The target is homoarginine-6-hydroxylase 2-ODD-C23.2 from Arabidopsis thaliana.

Target sequence: MVIYHRKVVFTYVRAKRFYHFLNIEMVTDFKSLLPVIDISPLLAKCDDFDMAEDAGVVEVVGKLDRACRDVGFFYVIGHGISDDLINKVKEMTHQFFELPYEEKLKIKITPTAGYRGYQRIGVNFTSGKQDMHEAIDCYREFKQGKHGDIGKVLEGPNQWPGNPQEYKDLMEKYIKLCTDLSRNILRGISLALGGSPYEFEGKMLRDPFWVMRIIGYPGVNQENVIGCGAHTDYGLLTLINQDDDKTALQVKNVDGDWIPAIPIPGSFICNIGDMLTILSNGVYQSTLHKVINNSPKYRVCVAFFYETNFEAEVEPLDIFKEKHPRKETSQVAKRVVYGQHLINKVLTTFANLVENS

Starting minibinder sequence: DERVKRLIELAEDLLKWAEELIKNGDLEEAIKAAEWLLLEVKYLIFLARMLMEQGDLEAARRLLQLATELINLAQEIVDLALKLNPDSEEAKRLLEEVKKLIDRLEQLLEEIKN

Predicted complex (target, then binder):
Amino acid sequence: MVIYHRKVVFTYVRAKRFYHFLNIEMVTDFKSLLPVIDISPLLAKCDDFDMAEDAGVVEVVGKLDRACRDVGFFYVIGHGISDDLINKVKEMTHQFFELPYEEKLKIKITPTAGYRGYQRIGVNFTSGKQDMHEAIDCYREFKQGKHGDIGKVLEGPNQWPGNPQEYKDLMEKYIKLCTDLSRNILRGISLALGGSPYEFEGKMLRDPFWVMRIIGYPGVNQENVIGCGAHTDYGLLTLINQDDDKTALQVKNVDGDWIPAIPIPGSFICNIGDMLTILSNGVYQSTLHKVINNSPKYRVCVAFFYETNFEAEVEPLDIFKEKHPRKETSQVAKRVVYGQHLINKVLTTFANLVENS
Amino acid sequence: DERVKRLIELAEDLLKWAEELIKNGDLEEAIKAAEWLLLEVKYLIFLARMLMEQGDLEAARRLLQLATELINLAQEIVDLALKLNPDSEEAKRLLEEVKKLIDRLEQLLEEIKN
Repeated sequence: MVIYHRKVVFTYVRAKRFYHFLNIEMVTDFKSLLPVIDISPLLAKCDDFDMAEDAGVVEVVGKLDRACRDVGFFYVIGHGISDDLINKVKEMTHQFFELPYEEKLKIKITPTAGYRGYQRIGVNFTSGKQDMHEAIDCYREFKQGKHGDIGKVLEGPNQWPGNPQEYKDLMEKYIKLCTDLSRNILRGISLALGGSPYEFEGKMLRDPFWVMRIIGYPGVNQENVIGCGAHTDYGLLTLINQDDDKTALQVKNVDGDWIPAIPIPGSFICNIGDMLTILSNGVYQSTLHKVINNSPKYRVCVAFFYETNFEAEVEPLDIFKEKHPRKETSQVAKRVVYGQHLINKVLTTFANLVENS
Repeated sequence: DERVKRLIELAEDLLKWAEELIKNGDLEEAIKAAEWLLLEVKYLIFLARMLMEQGDLEAARRLLQLATELINLAQEIVDLALKLNPDSEEAKRLLEEVKKLIDRLEQLLEEIKN
């Protein structure tokens, strides 16, 4: 490389190298089209009553608003959950799914277990197509009788693996951290919509139900195996902790194109759900996504779903109706009852499980 | 206005619920109620500040008075919890939050006087 030629000859050569470098970066950026949001400024202030005025919070809120208006999916970094914990959740989940089938069946999902527990590969269907995954279904535990006859279906403890032995304690710690993180992100989203920080912590939202699906995708030797069919999430917010070395999650953008959600180590993938769409008066739209397996490697995904209160009758919040009035016939300023919907889905899923066993 | 009315009704229901929990000796649930009382206080403070900026000082004063009632009850619950279990990390966290909110309430009430 000769310094003398930089402005004429090596300007051309450097432009060609720079164009090639940009193409590599643009391909990498294209594969990582989802926004990456460092939420550490939000978390530093989320308990302060003056958080809305903090410059760092304002910046994060702007990024959340753009992400939620666009694709409704984003990576979260600066979340304060240690890499050790995030990785150990996946490592212990790998250890459980590697056990013999008969060991995994010891925690098989049953009505007596409150529809909590293990589901074998191939018994789940989305839109009539078989999903090639196995899973453990977990739900928030609650006191007997708390949610009336409707909630009785889900009463009882989660069925945690006994092998690895520390699994339950690890996952309960993880769930608490995900619950707190989701609440704090939702304070940022509330500000992004023009509300107070606390609009998602009102009477029907302040005692959130949660769902966790602990998912294993077996390795495949075929292309385009459906791990999980296209769907939207029902609740408010989803935190996804997945294996870092293969891309399988695809997200439908506003142009109708499926884009890959390339894993970023140490991040969560975060997306909005149907209840947030309703509560925001349609300003934020939940996003279709699917899992397509092309890898011979086994993949783990631990999905945490932050929901409404079990009894919530969900409708657009008044403040967001005022700030974002609807002028178009967008569907769905509907009032829905969360717990009823959840139970209907649980019963339908289990009936299909029994039928396909 | 109608949103403020709903908030007042919610706060009154929460106050009745917390008082009932204390009477029945459900201290663990009463601590959870204290958390929700403090959350409601934060929301009332936020709305009171908006009303002050709009010049509606009478409505702002009403919200701050309600917030004062809620925080006093939350403080009683937290103080009881710390007497029974001085090592409760949740009660210690709530006590710190109560102190910050009392200071903010006093500041806002003083601003309304001027």

All structures and binding effects here are computed, and confirming them would take experiments.

## Mutant 1

Asp13Glu and Trp17Glu alter the binder's helix 1, where Asp13 grazes target Lys203 and Trp17 has no lasting partner on the target. Predicted affinity decreases slightly, so the starting design remains the parent. The longer Glu13 forms a salt bridge with Lys203, but Glu17 finds no partner and binder Glu40 loses its bridge to target Arg206, which may offset the gain.

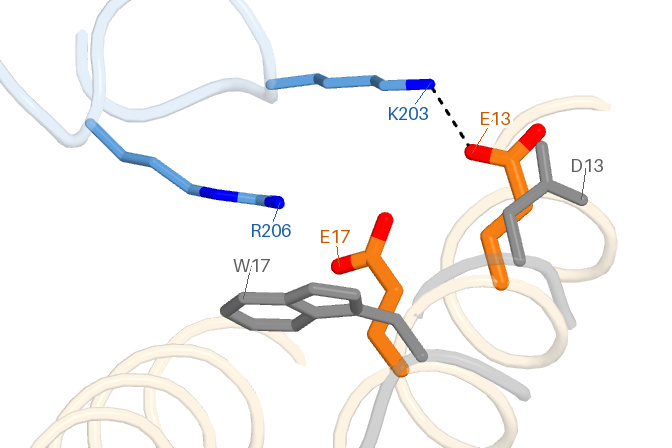
Asp13Glu and Trp17Glu with target Lys203 and Arg206, showing old side chains in gray, new ones in orange and target residues in blue. Dashes in these pictures mark polar contacts in a single prediction; the text follows the consensus of the predictions, so the two can differ.

## Mutant 2

Leu10Phe joins Asp13Glu and Trp17Glu, replacing a helix 1 leucine that rests against target Lys203. This is a slightly poorer predicted binder and is dropped. Phe10 spans target Lys203 and Arg206, and Glu13 again pairs with Lys203. The ring's broader contact apparently cannot rescue the combination.

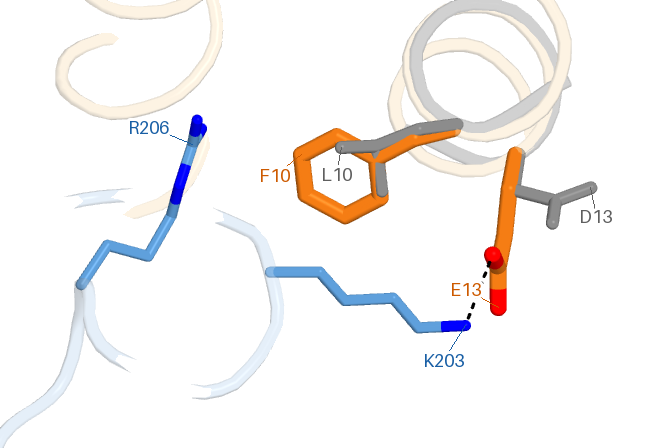
Leu10Phe and Asp13Glu with target Lys203 and Arg206.

## Mutant 3

The swaps are Arg6Leu, Asp13Trp and Trp17Glu, all in helix 1. Binder Arg6 starts out salt-bridged to target Asp318. The set is expected to hurt greatly and is discarded. The binder can no longer be placed reliably on the target, leaving no contacts to interpret. Losing the Arg6 charge pair is a plausible cause, but so is the bulk of Trp13.

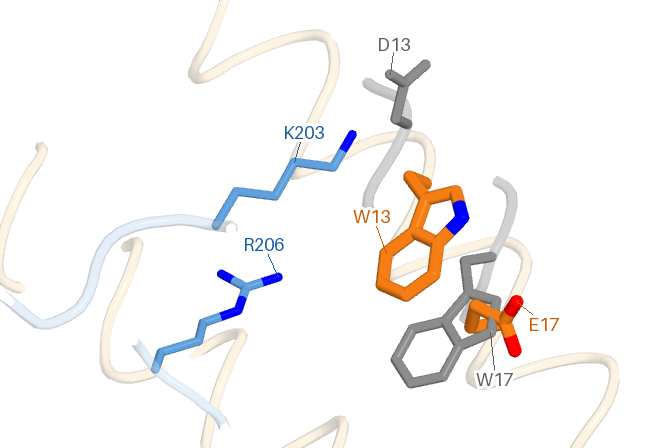
Asp13Trp and Trp17Glu with target Lys203 and Arg206.

## Mutant 4

Leu10Met and Asp13Tyr replace the residues touching target Lys203, alongside Trp17Glu. Predicted affinity decreases a little, and the parent stands. Met10 keeps the packing against Lys203, while Tyr13 and Glu17 settle on no target residue, so the swaps seem to add nothing to the interface.

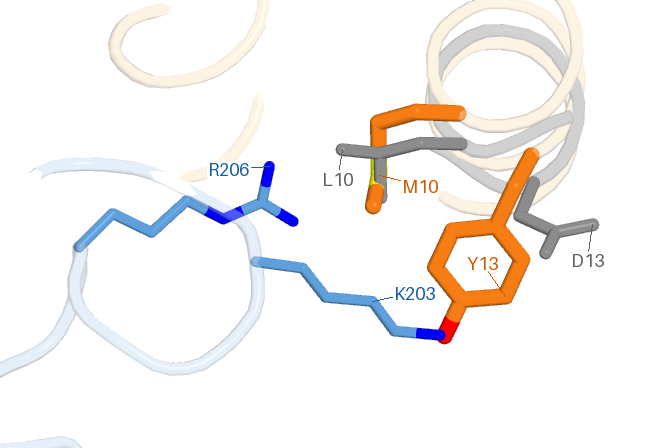
Leu10Met and Asp13Tyr with target Lys203 and Arg206.

## Mutant 5

Leu10Ile and Asp13Glu change the same neighbours of target Lys203, and Trp17Tyr replaces the unengaged tryptophan. The result is a slightly better predicted binder and becomes the parent. Glu13 bridges to Lys203, Ile10 brushes target Arg206, and Tyr17 has no stable contact. The earlier mutants all carry Glu17, so an aromatic ring may suit this background better, though Ile10 could also be responsible.

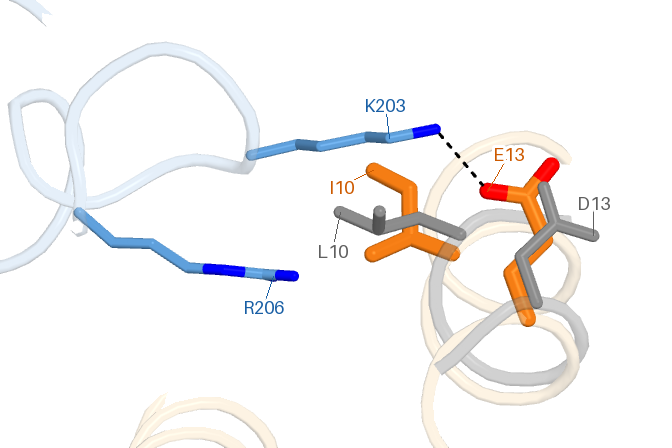
Leu10Ile and Asp13Glu with target Lys203 and Arg206.

## Mutant 6

Ile10Trp and Tyr17Glu replace a light contact with target Arg206 and an unengaged ring. Together they are expected to hurt slightly, and neither is kept. Trp10 lies against target Lys203, Glu17 lacks a partner, and binder Arg3 gains contact with target Ile319. These contacts do not explain the decline.

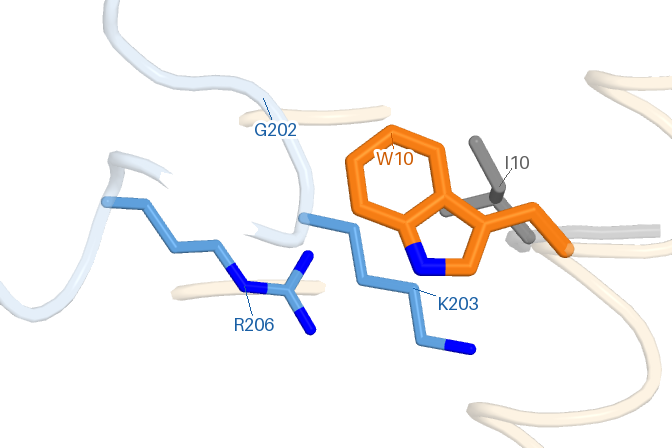
Ile10Trp with target Gly202, Lys203 and Arg206.

## Mutant 7

This mutant combines Ile10Ala and Tyr17Glu in helix 1, Ala30Leu and Leu47Glu in helix 2, and Leu101Ala in helix 4. Beforehand, Ile10 grazes target Arg206 and Leu101 sits against target Phe49; the others have no persistent target contact. Predicted affinity increases greatly, and all five swaps enter the parent.

Ala101 still touches Phe49, Ala10 loses contact, and Glu17 skims target Lys203 and Arg206. Binder Glu47 lies near target Glu199, normally an unfavorable pairing. Elsewhere, binder Arg3 bridges to Glu199 and meets target Ile319, while binder Arg6 pairs with target Glu322. Smaller side chains at 10 and 101 may let the helices seat differently, but no single swap can take the credit.

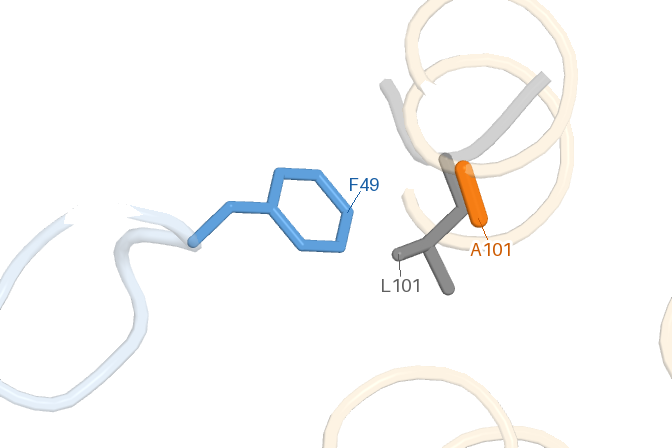
Leu101Ala with target Phe49.

## Mutant 8

Among Val4Leu, Glu35Asp and Ile45Phe, only the last alters a contact, between helix 2 and target Phe49. Predicted affinity is essentially unchanged, and the parent stays. Phe45 retains that contact, and binder Lys100 takes over from Ala101 against the same ring. Binder Lys32 gains a bridge to target Asp207 but nears target Arg140, while binder Arg49 loses its bridge to target Asp50. These shifts may cancel.

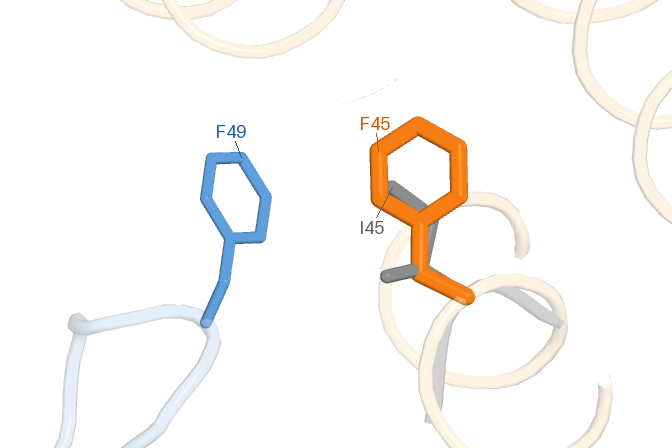
Ile45Phe with target Phe49.

## Mutant 9

Val4Leu, Glu12Arg and Glu19Lys alter helix 1 positions without target partners, and Glu47Tyr replaces the acid near target Glu199. The set is expected to make little difference and is not kept. Tyr47 hydrogen-bonds to Glu199 and touches target Ser196 and Ile319. However, binder Arg3 leaves Glu199 and replaces binder Arg6 at target Glu322, possibly balancing the benefit.

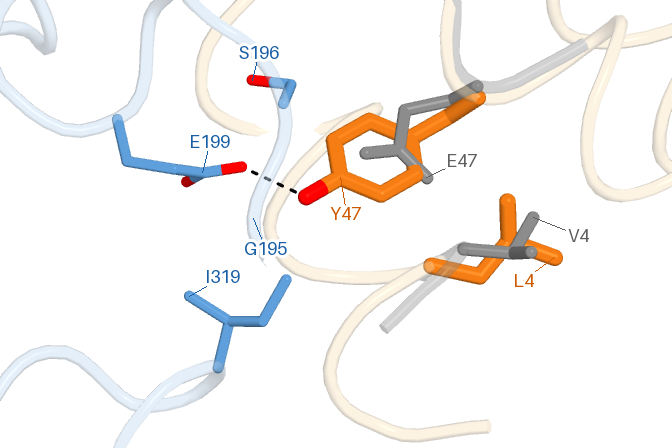
Glu47Tyr and Val4Leu with target Ser196, Glu199 and Ile319.

## Mutant 10

Asp1Ser changes the binder's unengaged first residue, while Glu47Tyr again removes the charge beside target Glu199. This is a comparable predicted binder, so the parent holds. Tyr47 touches target Ser196 and hydrogen-bonds to Glu199, and binder Glu29 pairs with target Lys143. Binder Arg3 loses target Glu199 and Ile319, suggesting another even trade.

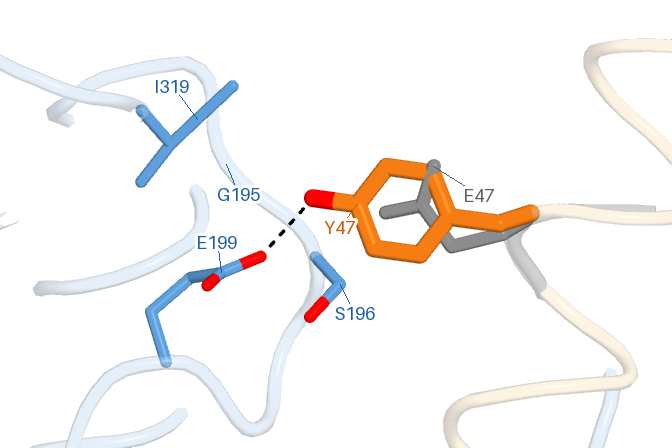
Glu47Tyr with target Gly195, Ser196, Glu199 and Ile319.

## Mutant 11

Val4Leu and Asn24Glu, at helix 1 sites lacking target contact, accompany Ile45Phe beside target Phe49. Predicted affinity hardly moves, and the swaps are dropped. Binder Phe45 and Lys100 meet Phe49, binder Leu14 reaches target Arg206, and binder Glu29 pairs with target Lys143. Contacts lost by binder Arg3 and Arg6 may offset these gains.

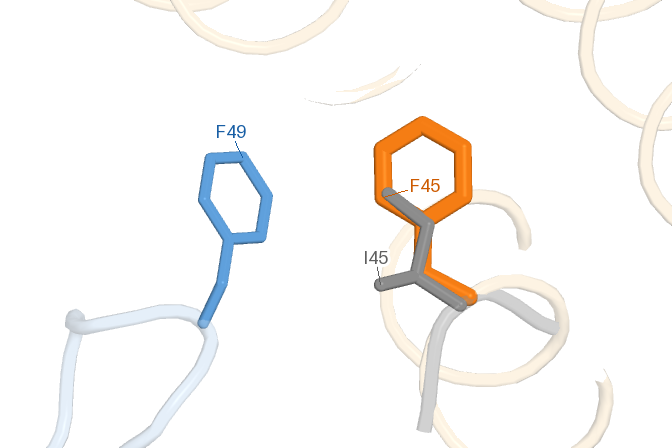
Ile45Phe with target Phe49.

## Mutant 12

Ala10Arg lengthens a side chain that has no target partner, and Leu39Ile reshapes a helix 2 contact with target Tyr198 and Glu201. The pair is expected to help slightly and gives the new parent. Ile39 keeps those contacts, while Arg10 hydrogen-bonds to the Glu201 backbone despite the nearby positive charge of target Arg206.

Binder Leu14 and Glu29 engage target Arg206 and Lys143, respectively. Binder Lys42 escapes the like charge of target Arg187, though binder Lys32 approaches target Arg140. The backbone bond may contribute, but the two swaps are not tested separately.

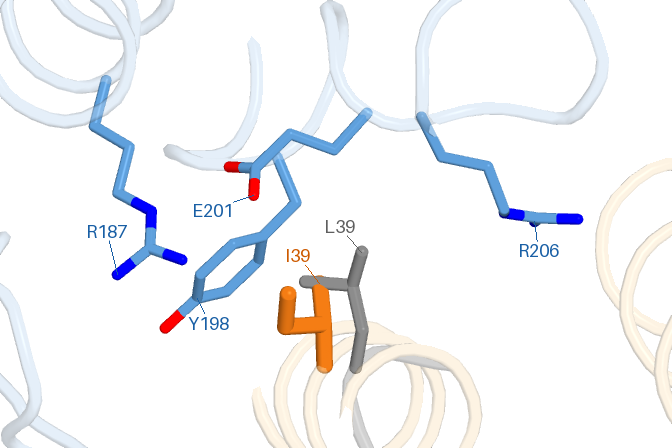
Leu39Ile with target Arg187, Tyr198, Glu201 and Arg206.

## Mutant 13

Arg10Ala and Ile39Leu reverse the swaps beside target Glu201 and Tyr198, while Glu47Tyr replaces the acid near target Glu199. Predicted affinity decreases slightly, leaving the parent in place. Tyr47 hydrogen-bonds to Glu199, but the backbone bond from position 10 disappears, as do the contacts of binder Leu14 and Glu17 with target Arg206 and of binder Glu29 with target Lys143. Since earlier Tyr47 mutants are neutral, the reversals are the likelier cause.

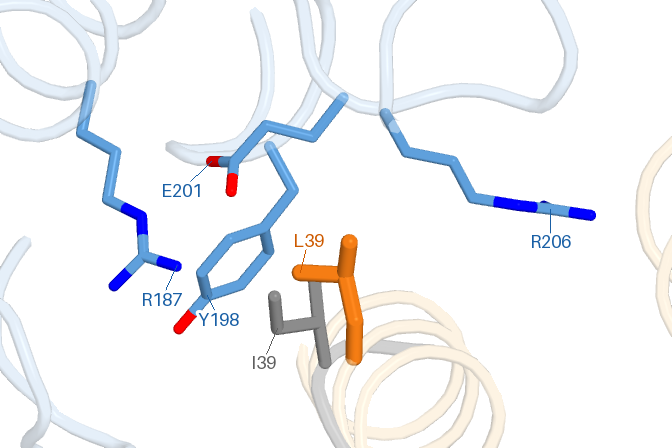
Ile39Leu with target Arg187, Tyr198, Glu201 and Arg206.

## Mutant 14

Glu13Ala removes the acid paired with target Lys203, and Phe46Leu replaces a helix 2 ring lying on target Ser196 and Pro197. Predicted affinity stays about level, and neither swap is adopted. Ala13 loses contact, while Leu46 shifts to target Tyr198. The target's own Arg6 now bridges to binder Glu47 and touches binder Met50, which may compensate.

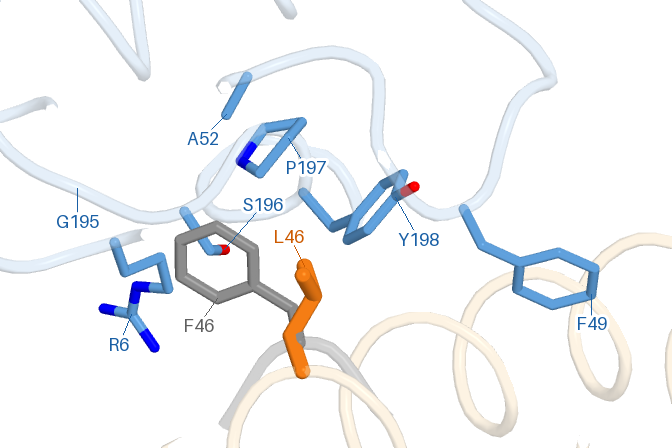
Phe46Leu with target residues including Arg6, Ser196, Pro197 and Tyr198.

## Mutant 15

Lys5Glu reverses an unengaged helix 1 charge, together with Glu47Tyr beside target Glu199. The mutant is a similar predicted binder, and the parent is retained. Tyr47 hydrogen-bonds to Glu199 and the backbone of target Ser196. Meanwhile, binder Arg10 loses its backbone bond and binder Glu17 its bridge to target Arg206, so local gains again seem offset elsewhere.

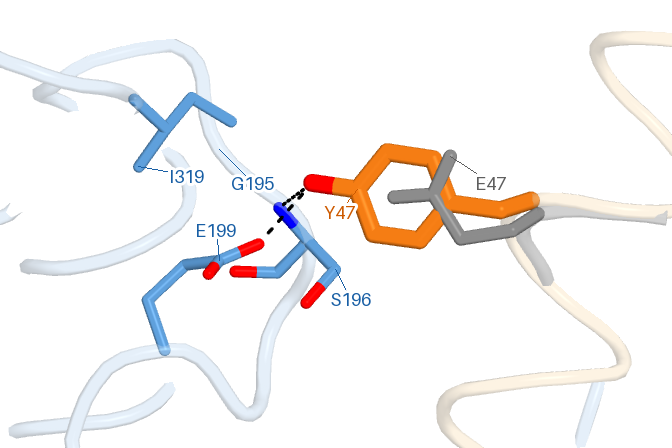
Glu47Tyr with target Gly195, Ser196, Glu199 and Ile319.

## The resulting design

Mutant 12 is the best overall and a far better predicted binder than the start. Relative to that sequence, it carries Leu10Arg, Asp13Glu, Trp17Glu, Ala30Leu, Leu39Ile, Leu47Glu and Leu101Ala.

Final sequence: DERVKRLIERAEELLKEAEELIKNGDLEELIKAAEWLLIEVKYLIFEARMLMEQGDLEAARRLLQLATELINLAQEIVDLALKLNPDSEEAKRLLEEVKKAIDRLEQLLEEIKN

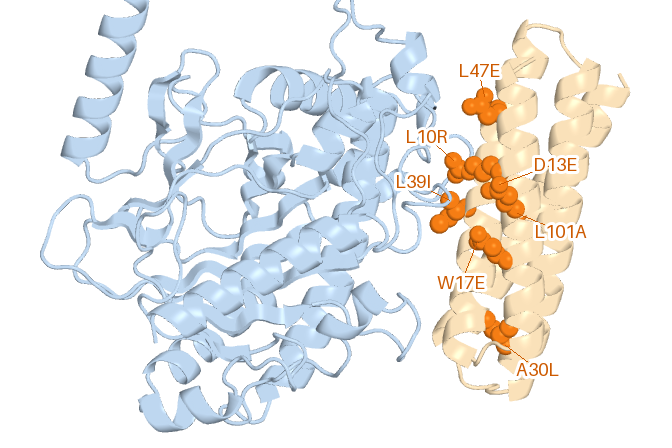
The final complex, with the target pale blue, the binder pale orange and side chains that differ from the start as orange spheres.

The predictions favor a hydrophobic and aromatic helix 2 face laid across the target's loops. Binder Trp36 covers target Arg206 and Asp207, while binder Ile39, Tyr43 and Phe46 line the target stretch from Ser196 to Glu201. Binder Ile45, Ala101 and Arg104 gather around target Phe49. Trp36, Tyr43 and Arg104 are never varied, so their value is inferred from contacts alone.

Around this face, the predictions favor complementary charges: binder acids at 17 and 40 for target Arg206, and at 26 and 29 for target Lys143, plus binder Arg6 for target Asp318 and Glu322. Binder Glu13 pairs with target Lys203 but appears dispensable, at least alongside Phe46Leu. At position 10, alanine features in the largest predicted gain, and an arginine reaching the target backbone in a further slight one.

The predictions argue against aromatic residues at binder positions 10 and 13, which occur only in poorer predicted binders, and especially against combining Trp13 with the loss of binder Arg6. Mutants with aromatic rings at 45 or 47 show no net predicted benefit, so each added contact needs weighing against those lost elsewhere.